Changing an antibody Fv against UPF0235 protein KF871_15505

The target is the bacterial UPF0235 protein KF871_15505: MDVLVKPNAKTSELSDNGDGTWTARIAAPPVDGKANEALIALVAKHFGCAKSRVTIKSGASGRRKRLVVEDGG

The starting antibody Fv, with each chain numbered sequentially, is: VH: EVQLVESGGGLVQPGGSLRLSCAASGYTFKEDEINWVRQAPGKGLEWMGWIDPDTGDTIYADSVKGRFTFSLDTSKSTAYLQMNSLRAEDTAVYYCARTGDHYYLDYWGQGTLVTVSS VL: DIQMTQSPSSLSASVGDRVTITCKASQNIDNVLAWYQQKPGKAPKALIYSASSLESGVPYRFSGSGSGTDFTLTISSLQPEDFATYYCQQLESPPSTFGQGTKVEIK

All structures and changes in binding described here are computer predictions, not laboratory measurements.

What happens when the starting design takes heavy E33D, heavy G100M and light L91A? The modelled interaction gets weaker, so the start remains the working design. Heavy Glu33, in CDR-H1, forms a salt bridge with target Arg63, while heavy Gly100 and light Leu91 only graze the target. The variant cannot be placed reliably, so its contacts cannot show which change is responsible.

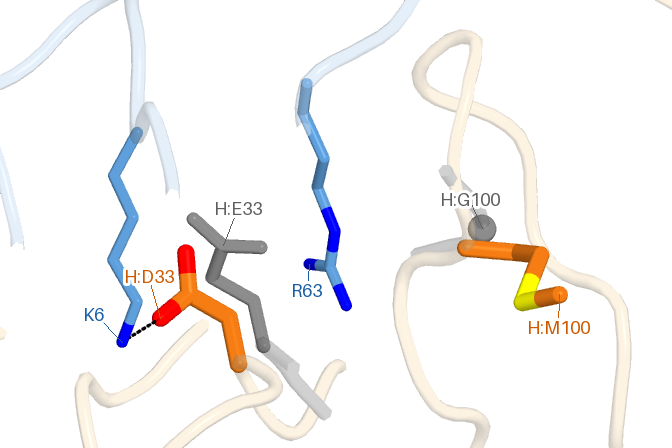
Heavy E33D and G100M are shown with target Lys6 and Arg63, with old side chains in gray, new ones in orange and target residues in blue. In every panel, a dashed line is a polar contact in that particular model; only those that persist from model to model count as bonds in the text.

How do heavy D54I and light S93I fare? The pair ranks lower and is dropped. Heavy Asp54, in CDR-H2, lies against target Arg25 and pairs with its charge, and light Ser93, in CDR-L3, brushes target Asn8. Isoleucine makes both sites nonpolar, but the predicted complex is too uncertain to explain the decline.

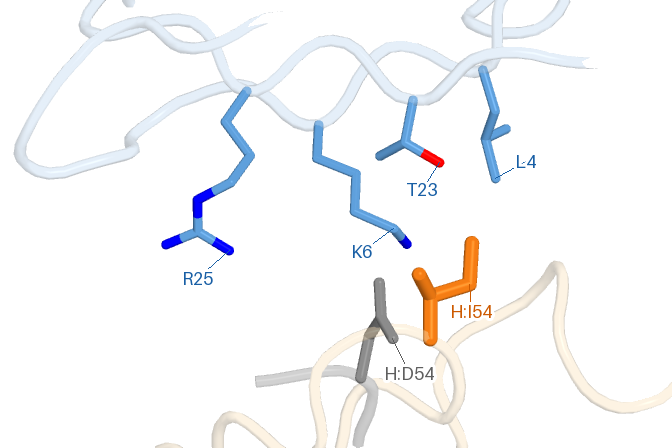
Heavy D54I is shown with target Leu4, Lys6, Thr23 and Arg25.

What do heavy D32S and Y103M do together? They are predicted to be tolerated, ranking about level with the working design, and are not adopted. Heavy Ser32 gives up the aspartate's salt bridges to target Arg63 and Arg64. In CDR-H3, heavy Met103 covers target Pro7 and Pro30 as the tyrosine does, and also reaches Arg63. New packing here and elsewhere may offset the lost charge pairs.

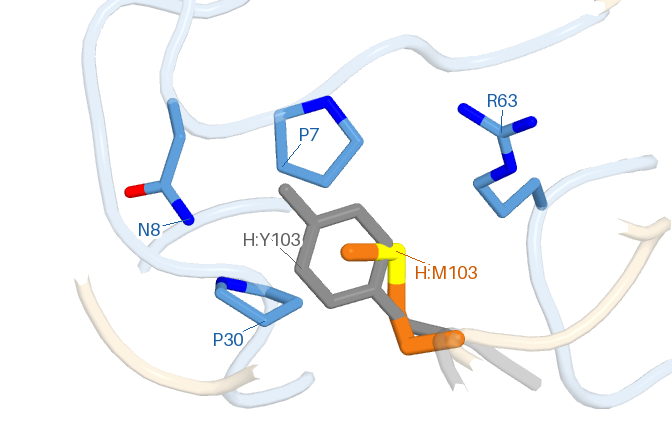
Heavy Y103M is shown with target Pro7, Asn8, Pro30 and Arg63.

What if heavy Y103M comes with heavy K30R instead? This combination ranks lower and is set aside. Heavy Lys30 hydrogen-bonds to target Lys6 through its backbone, which arginine could in principle also do, but the variant has no dependable pose. Since Y103M is tolerated in the previous trial, suspicion falls on K30R or the pairing.

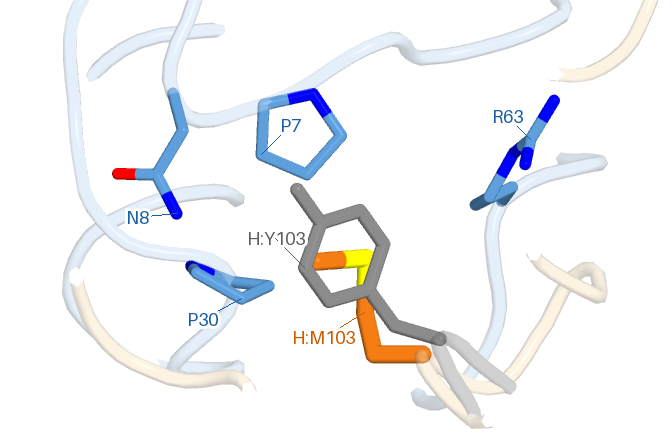
Heavy Y103M is shown with target Pro7, Asn8, Pro30 and Arg63, with the variant laid onto the earlier design's pose.

How does the design respond to heavy D52W and D101A? The modelled interaction gets much weaker, and neither is kept. Heavy Asp52, in CDR-H2, forms salt bridges with target Lys6 and Arg25. Heavy Asp101, in CDR-H3, pairs with target Arg64 and hydrogen-bonds to the backbone of Arg63 and Arg64. No trustworthy pose emerges, but removing these acids from a basic surface is a plausible cause.

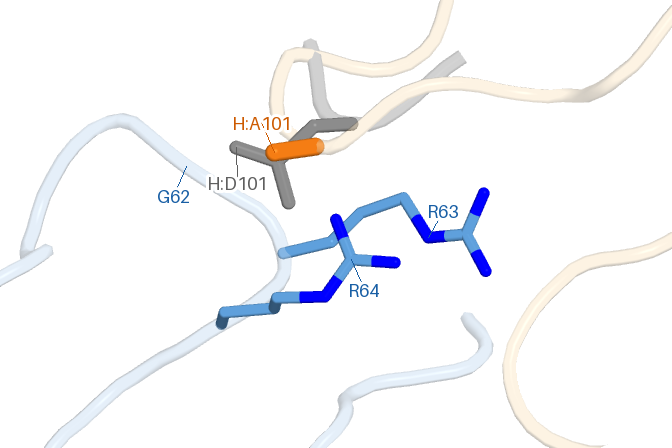
Heavy D101A is shown with target Gly62, Arg63 and Arg64.

What comes of heavy D52I with light D30W? The pair is predicted to be very damaging and is discarded. Isoleucine cannot replace the salt bridges of heavy Asp52, and tryptophan adds bulk in CDR-L1 where light Asp30 rests against target Val31. The variant's placement is uncertain, though another steep fall without heavy Asp52 suggests that this acid matters.

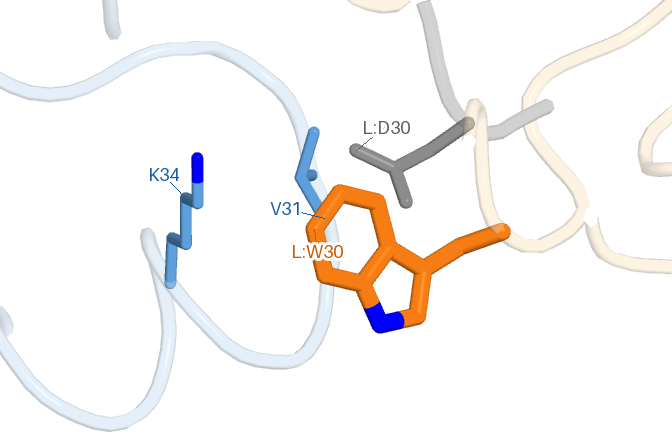
Light D30W is shown with target Val31 and Lys34.

Where do heavy G100P and light P94S leave the design? It ranks far lower, so the working design stands. Heavy Gly100, in CDR-H3, scarcely meets target Arg63, and light Pro94, in CDR-L3, sits against target Asn8. Proline restricts the backbone, so adding one and removing another could reshape both loops, although there is no reliable pose to confirm this.

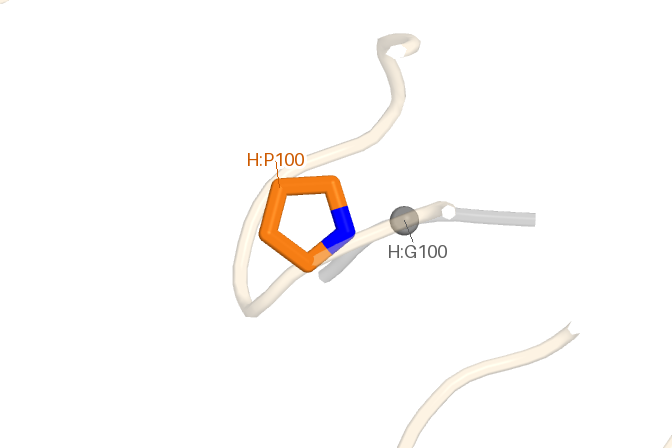
Heavy G100P is shown, with no target residue close enough to be drawn.

What is the effect of heavy E31D and E33R? The modelled interaction gets stronger, and this variant becomes the working design. Heavy Asp31, though shorter than glutamate, keeps the packing against target Leu4, the backbone hydrogen bond to Arg63 and the salt bridge with Arg64. Heavy Arg33 gives up the salt bridge to target Arg63, lying along Lys6 and hydrogen-bonding to the backbone of Pro7 instead.

Target Arg63 finds a new charge partner in heavy Asp101, whose side chain loses its hydrogen bonds to the target backbone. Arginine may suit this basic patch because it is long enough to donate a hydrogen bond to a backbone carbonyl, but the trial does not separate the two changes.

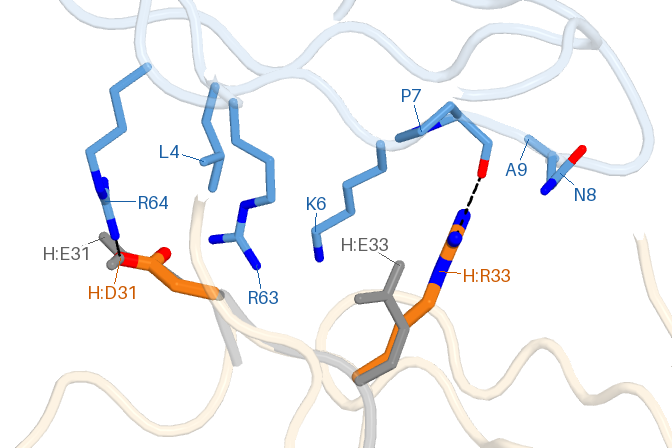
Heavy E31D and E33R are shown with target Leu4, Lys6, Pro7, Asn8, Ala9, Arg63 and Arg64.

How do heavy T55D and light E92R compare with this working design? They are predicted to be advantageous, and both are carried forward. In CDR-H2, heavy Asp55 keeps the threonine's packing against target Arg25 and adds a salt bridge, while nearby heavy Asp57 gains one with target Lys10. Light Arg92 preserves the backbone hydrogen bond to target Asn8 and the contact with Pro29, but brings a like charge near Lys34. The new charge pairs may outweigh that repulsion.

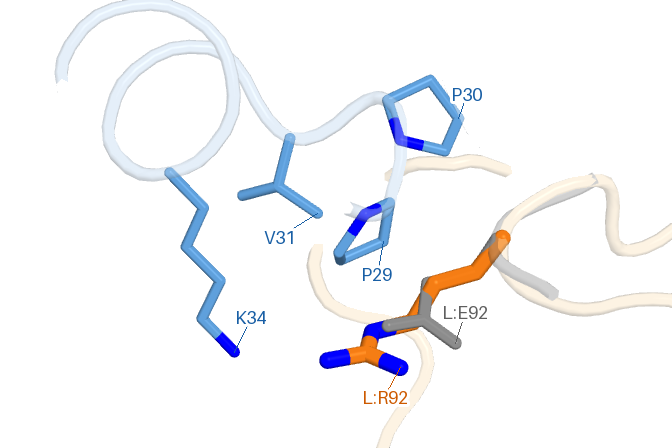
Light E92R is shown with target Pro29, Pro30, Val31 and Lys34.

What follows from heavy I59L, heavy D101F and light D30P? The variant ranks far lower and is dropped. Heavy Phe101 keeps the backbone bond to target Arg63 and lies against Gly62 and Arg64, but loses the aspartate's salt bridges to both arginines. Heavy position 59 stays peripheral, and light Pro30 still meets target Val31. The lost charge is the most visible explanation, though replacing light Asp30 could also contribute.

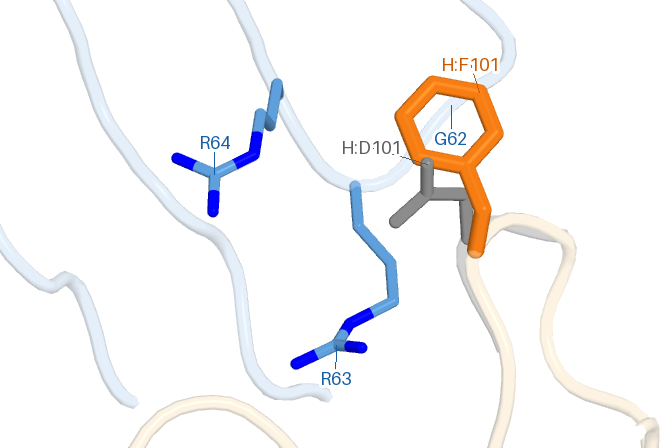
Heavy D101F is shown with target Gly62, Arg63 and Arg64.

What happens with heavy H102F, heavy Y103T and light R92D? The modelled interaction gets weaker, and none is retained. Heavy Tyr103 spans target Pro7, Pro30, Gly62 and Arg63 and hydrogen-bonds to the target backbone, whereas threonine reaches only Pro30. Light Asp92 removes the like charge near target Lys34 but loses contact with Pro29. Heavy Phe102 settles against target Gly62 and salt bridges appear elsewhere, yet these gains apparently fall short of the combined losses.

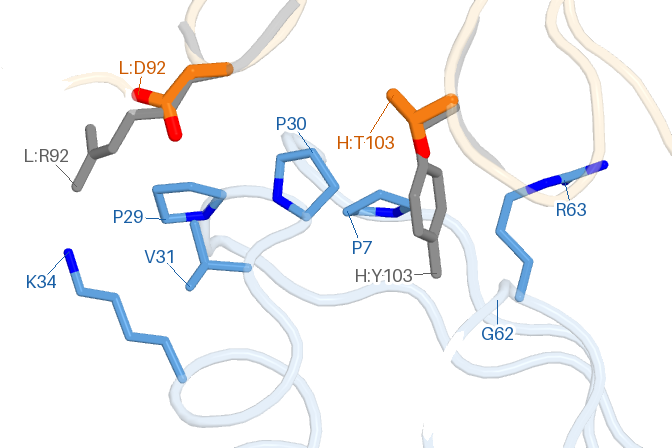
Light R92D and heavy Y103T are shown with target Pro7, Pro29, Pro30, Val31, Lys34, Gly62 and Arg63.

What if heavy H102F is paired with heavy Y103D? The ranking is about the same, and the working design stays. Heavy Phe102 sits more closely against target Ser61 and Gly62 than histidine does, while heavy Asp103 retains only the Pro30 contact. The tyrosine's broad reach thus seems dispensable here, perhaps because a negative charge suits the neighboring target arginines, although Asp103 forms no salt bridge.

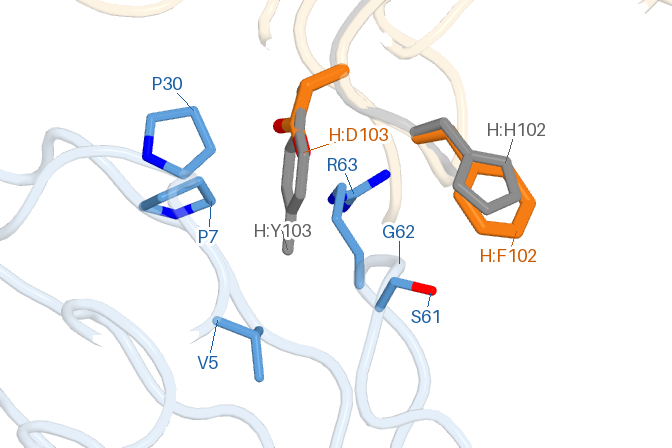
Heavy Y103D and H102F are shown with target Val5, Pro7, Pro30, Ser61, Gly62 and Arg63.

How do heavy D54W, heavy Y103D and light L91Y fare? Together they rank higher and enter the working design. Heavy Trp54 trades a salt bridge with target Arg25 for packing across Lys6, Ser15, Thr23 and Arg25, plus a hydrogen bond to Thr23. Its broad ring can cover the nonpolar stems of lysine and arginine, while heavy Asp55 and now Asp57 pair with the charge of target Arg25.

Heavy Asp103 touches target Pro7, Pro30 and Arg63 without the tyrosine's hydrogen bonds, and heavy Asp101 loses its salt bridge to Arg63. Light Tyr91, like the leucine, only skims target Asn8 and Pro30. The tryptophan's packing is a plausible source of the gain, but no trial isolates it.

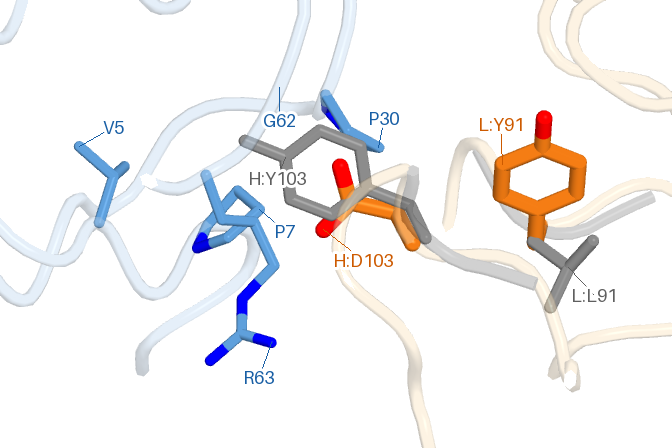
Heavy Y103D and light L91Y are shown with target Val5, Pro7, Pro30, Gly62 and Arg63.

What do heavy D31E, heavy G100W and light S93D bring? The set is predicted to be damaging and is left behind. Heavy Glu31 keeps its contacts with target Leu4, Lys6 and Arg64 but loses the backbone hydrogen bond to Arg63. Heavy Trp100 bonds to target Arg64 instead of Arg63, and light Asp93 stays marginal. Heavy Lys30 and Thr99 also lose backbone hydrogen bonds, suggesting that the larger side chains disturb how the loops sit.

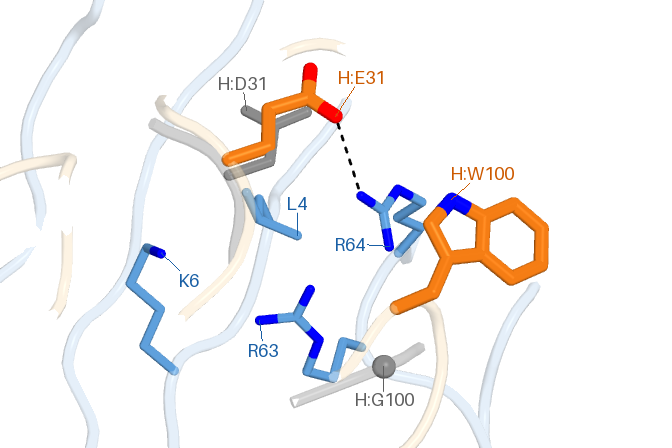
Heavy D31E and G100W are shown with target Leu4, Lys6, Arg63 and Arg64.

How does the design respond to heavy H102L and light D30T? The modelled interaction gets much weaker, so both are discarded. Heavy Leu102 grazes target Ser61 and Gly62 as histidine does, and light Thr30 still rests on target Val31. Light Val32 loses its packing against target Pro30, but the contacts do not account for so large a fall.

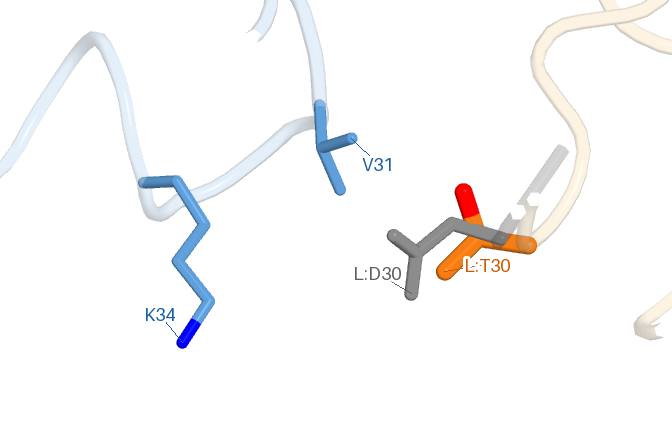
Light D30T is shown with target Val31 and Lys34.

What is the effect of heavy D32E and D55K? The pair ranks far lower and is not kept. Heavy Glu32 preserves the salt bridge with target Arg63, while heavy Lys55 leaves target Arg25 for Glu13. Nearby, heavy Trp54 loses its hydrogen bond to target Thr23, and heavy Asp57 loses hold of target Lys10. Reversing the charge probably unsettles CDR-H2 by more than the new salt bridge repays.

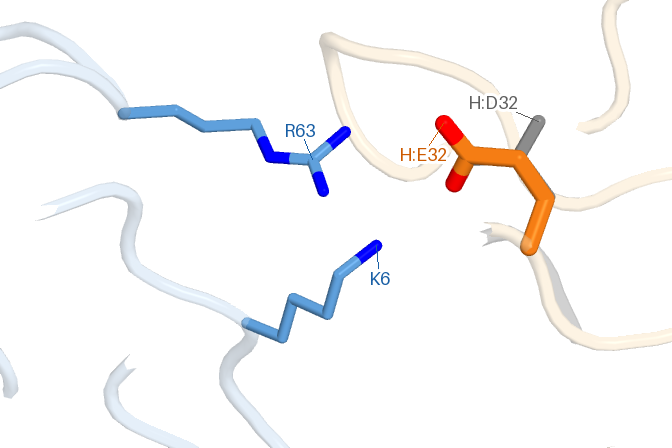
Heavy D32E is shown with target Lys6 and Arg63, with the old binder laid onto the new pose.

What comes of heavy D31Y and D103P? They are predicted to be very damaging, and the working design is unchanged. Heavy Tyr31 keeps its backbone hydrogen bonds and the contact with target Leu4, but cannot form a salt bridge with Arg64. Heavy Pro103 still meets target Pro7 and Pro30 but no longer Arg63. Heavy Asp101 also loses its bridge to target Arg64, and heavy Trp54 and Asp57 lose bonds to target Thr23 and Arg25, so the cost may lie in a wider loss of polar contacts.

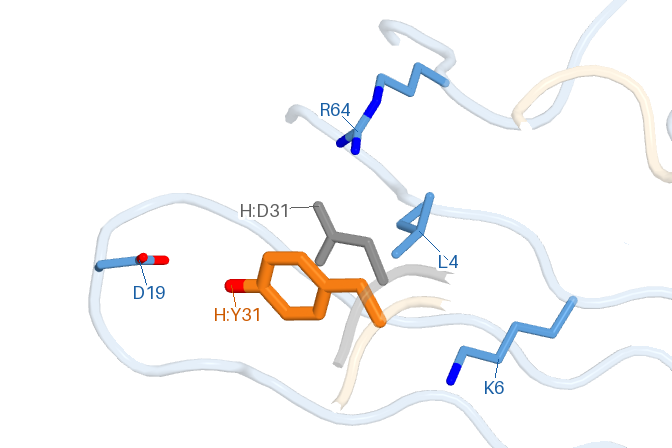
Heavy D31Y is shown with target Leu4, Lys6, Asp19 and Arg64.

The best design carries heavy E31D, E33R, D54W, T55D and Y103D with light L91Y and E92R. It ranks far higher than the start, and its interface is predicted with confidence. Its sequence is: VH: EVQLVESGGGLVQPGGSLRLSCAASGYTFKDDRINWVRQAPGKGLEWMGWIDPWDGDTIYADSVKGRFTFSLDTSKSTAYLQMNSLRAEDTAVYYCARTGDHDYLDYWGQGTLVTVSS VL: DIQMTQSPSSLSASVGDRVTITCKASQNIDNVLAWYQQKPGKAPKALIYSASSLESGVPYRFSGSGSGTDFTLTISSLQPEDFATYYCQQYRSPPSTFGQGTKVEIK

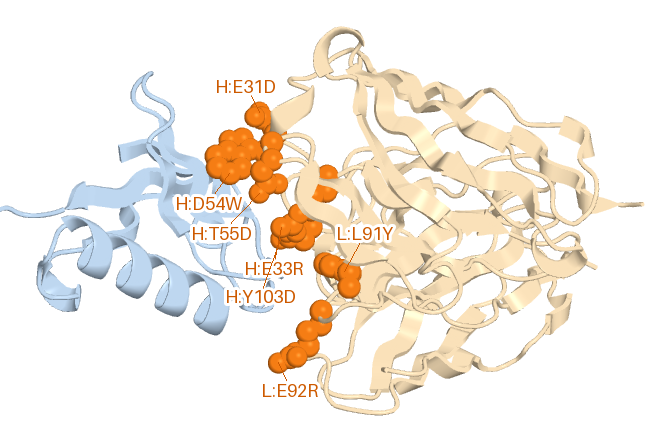
The whole final complex is shown with the target in pale blue, the binder in pale orange and the side chains that differ from the start as orange spheres.

The predictions favor a binder that meets this target's lysines and arginines with acidic heavy-chain loops. Heavy Asp31 and Asp101 pair with target Arg64, heavy Asp52 with Lys6, heavy Asp55 with Arg25, and heavy Asp57 with Lys10 and Arg25. Heavy Asp32 pairs with target Arg63, though serine is tolerated there alongside Y103M. The favored combinations also include a long hydrogen-bond donor at heavy 33, reaching the backbone of target Pro7, and a broad aromatic ring at heavy 54, beside target Thr23. Heavy 103 covers target Pro30 and accepts tyrosine, methionine or aspartate, depending on the accompanying changes. Light Asp30, Val32, Arg92 and Pro94 supply packing around target Asn8 and Pro29 to Val31.

The predictions disfavor variants that remove the acid at heavy 31, 52 or 101, reverse the charge at heavy 55, replace heavy Gly100 with a bulky or rigid residue, or replace light Asp30. Each of these changes comes with others, so its individual cost is inferred. Overall, the modelled interface does best when added packing leaves the target's basic residues with acidic partners and preserves the backbone hydrogen bonds around target Lys6 and Arg63.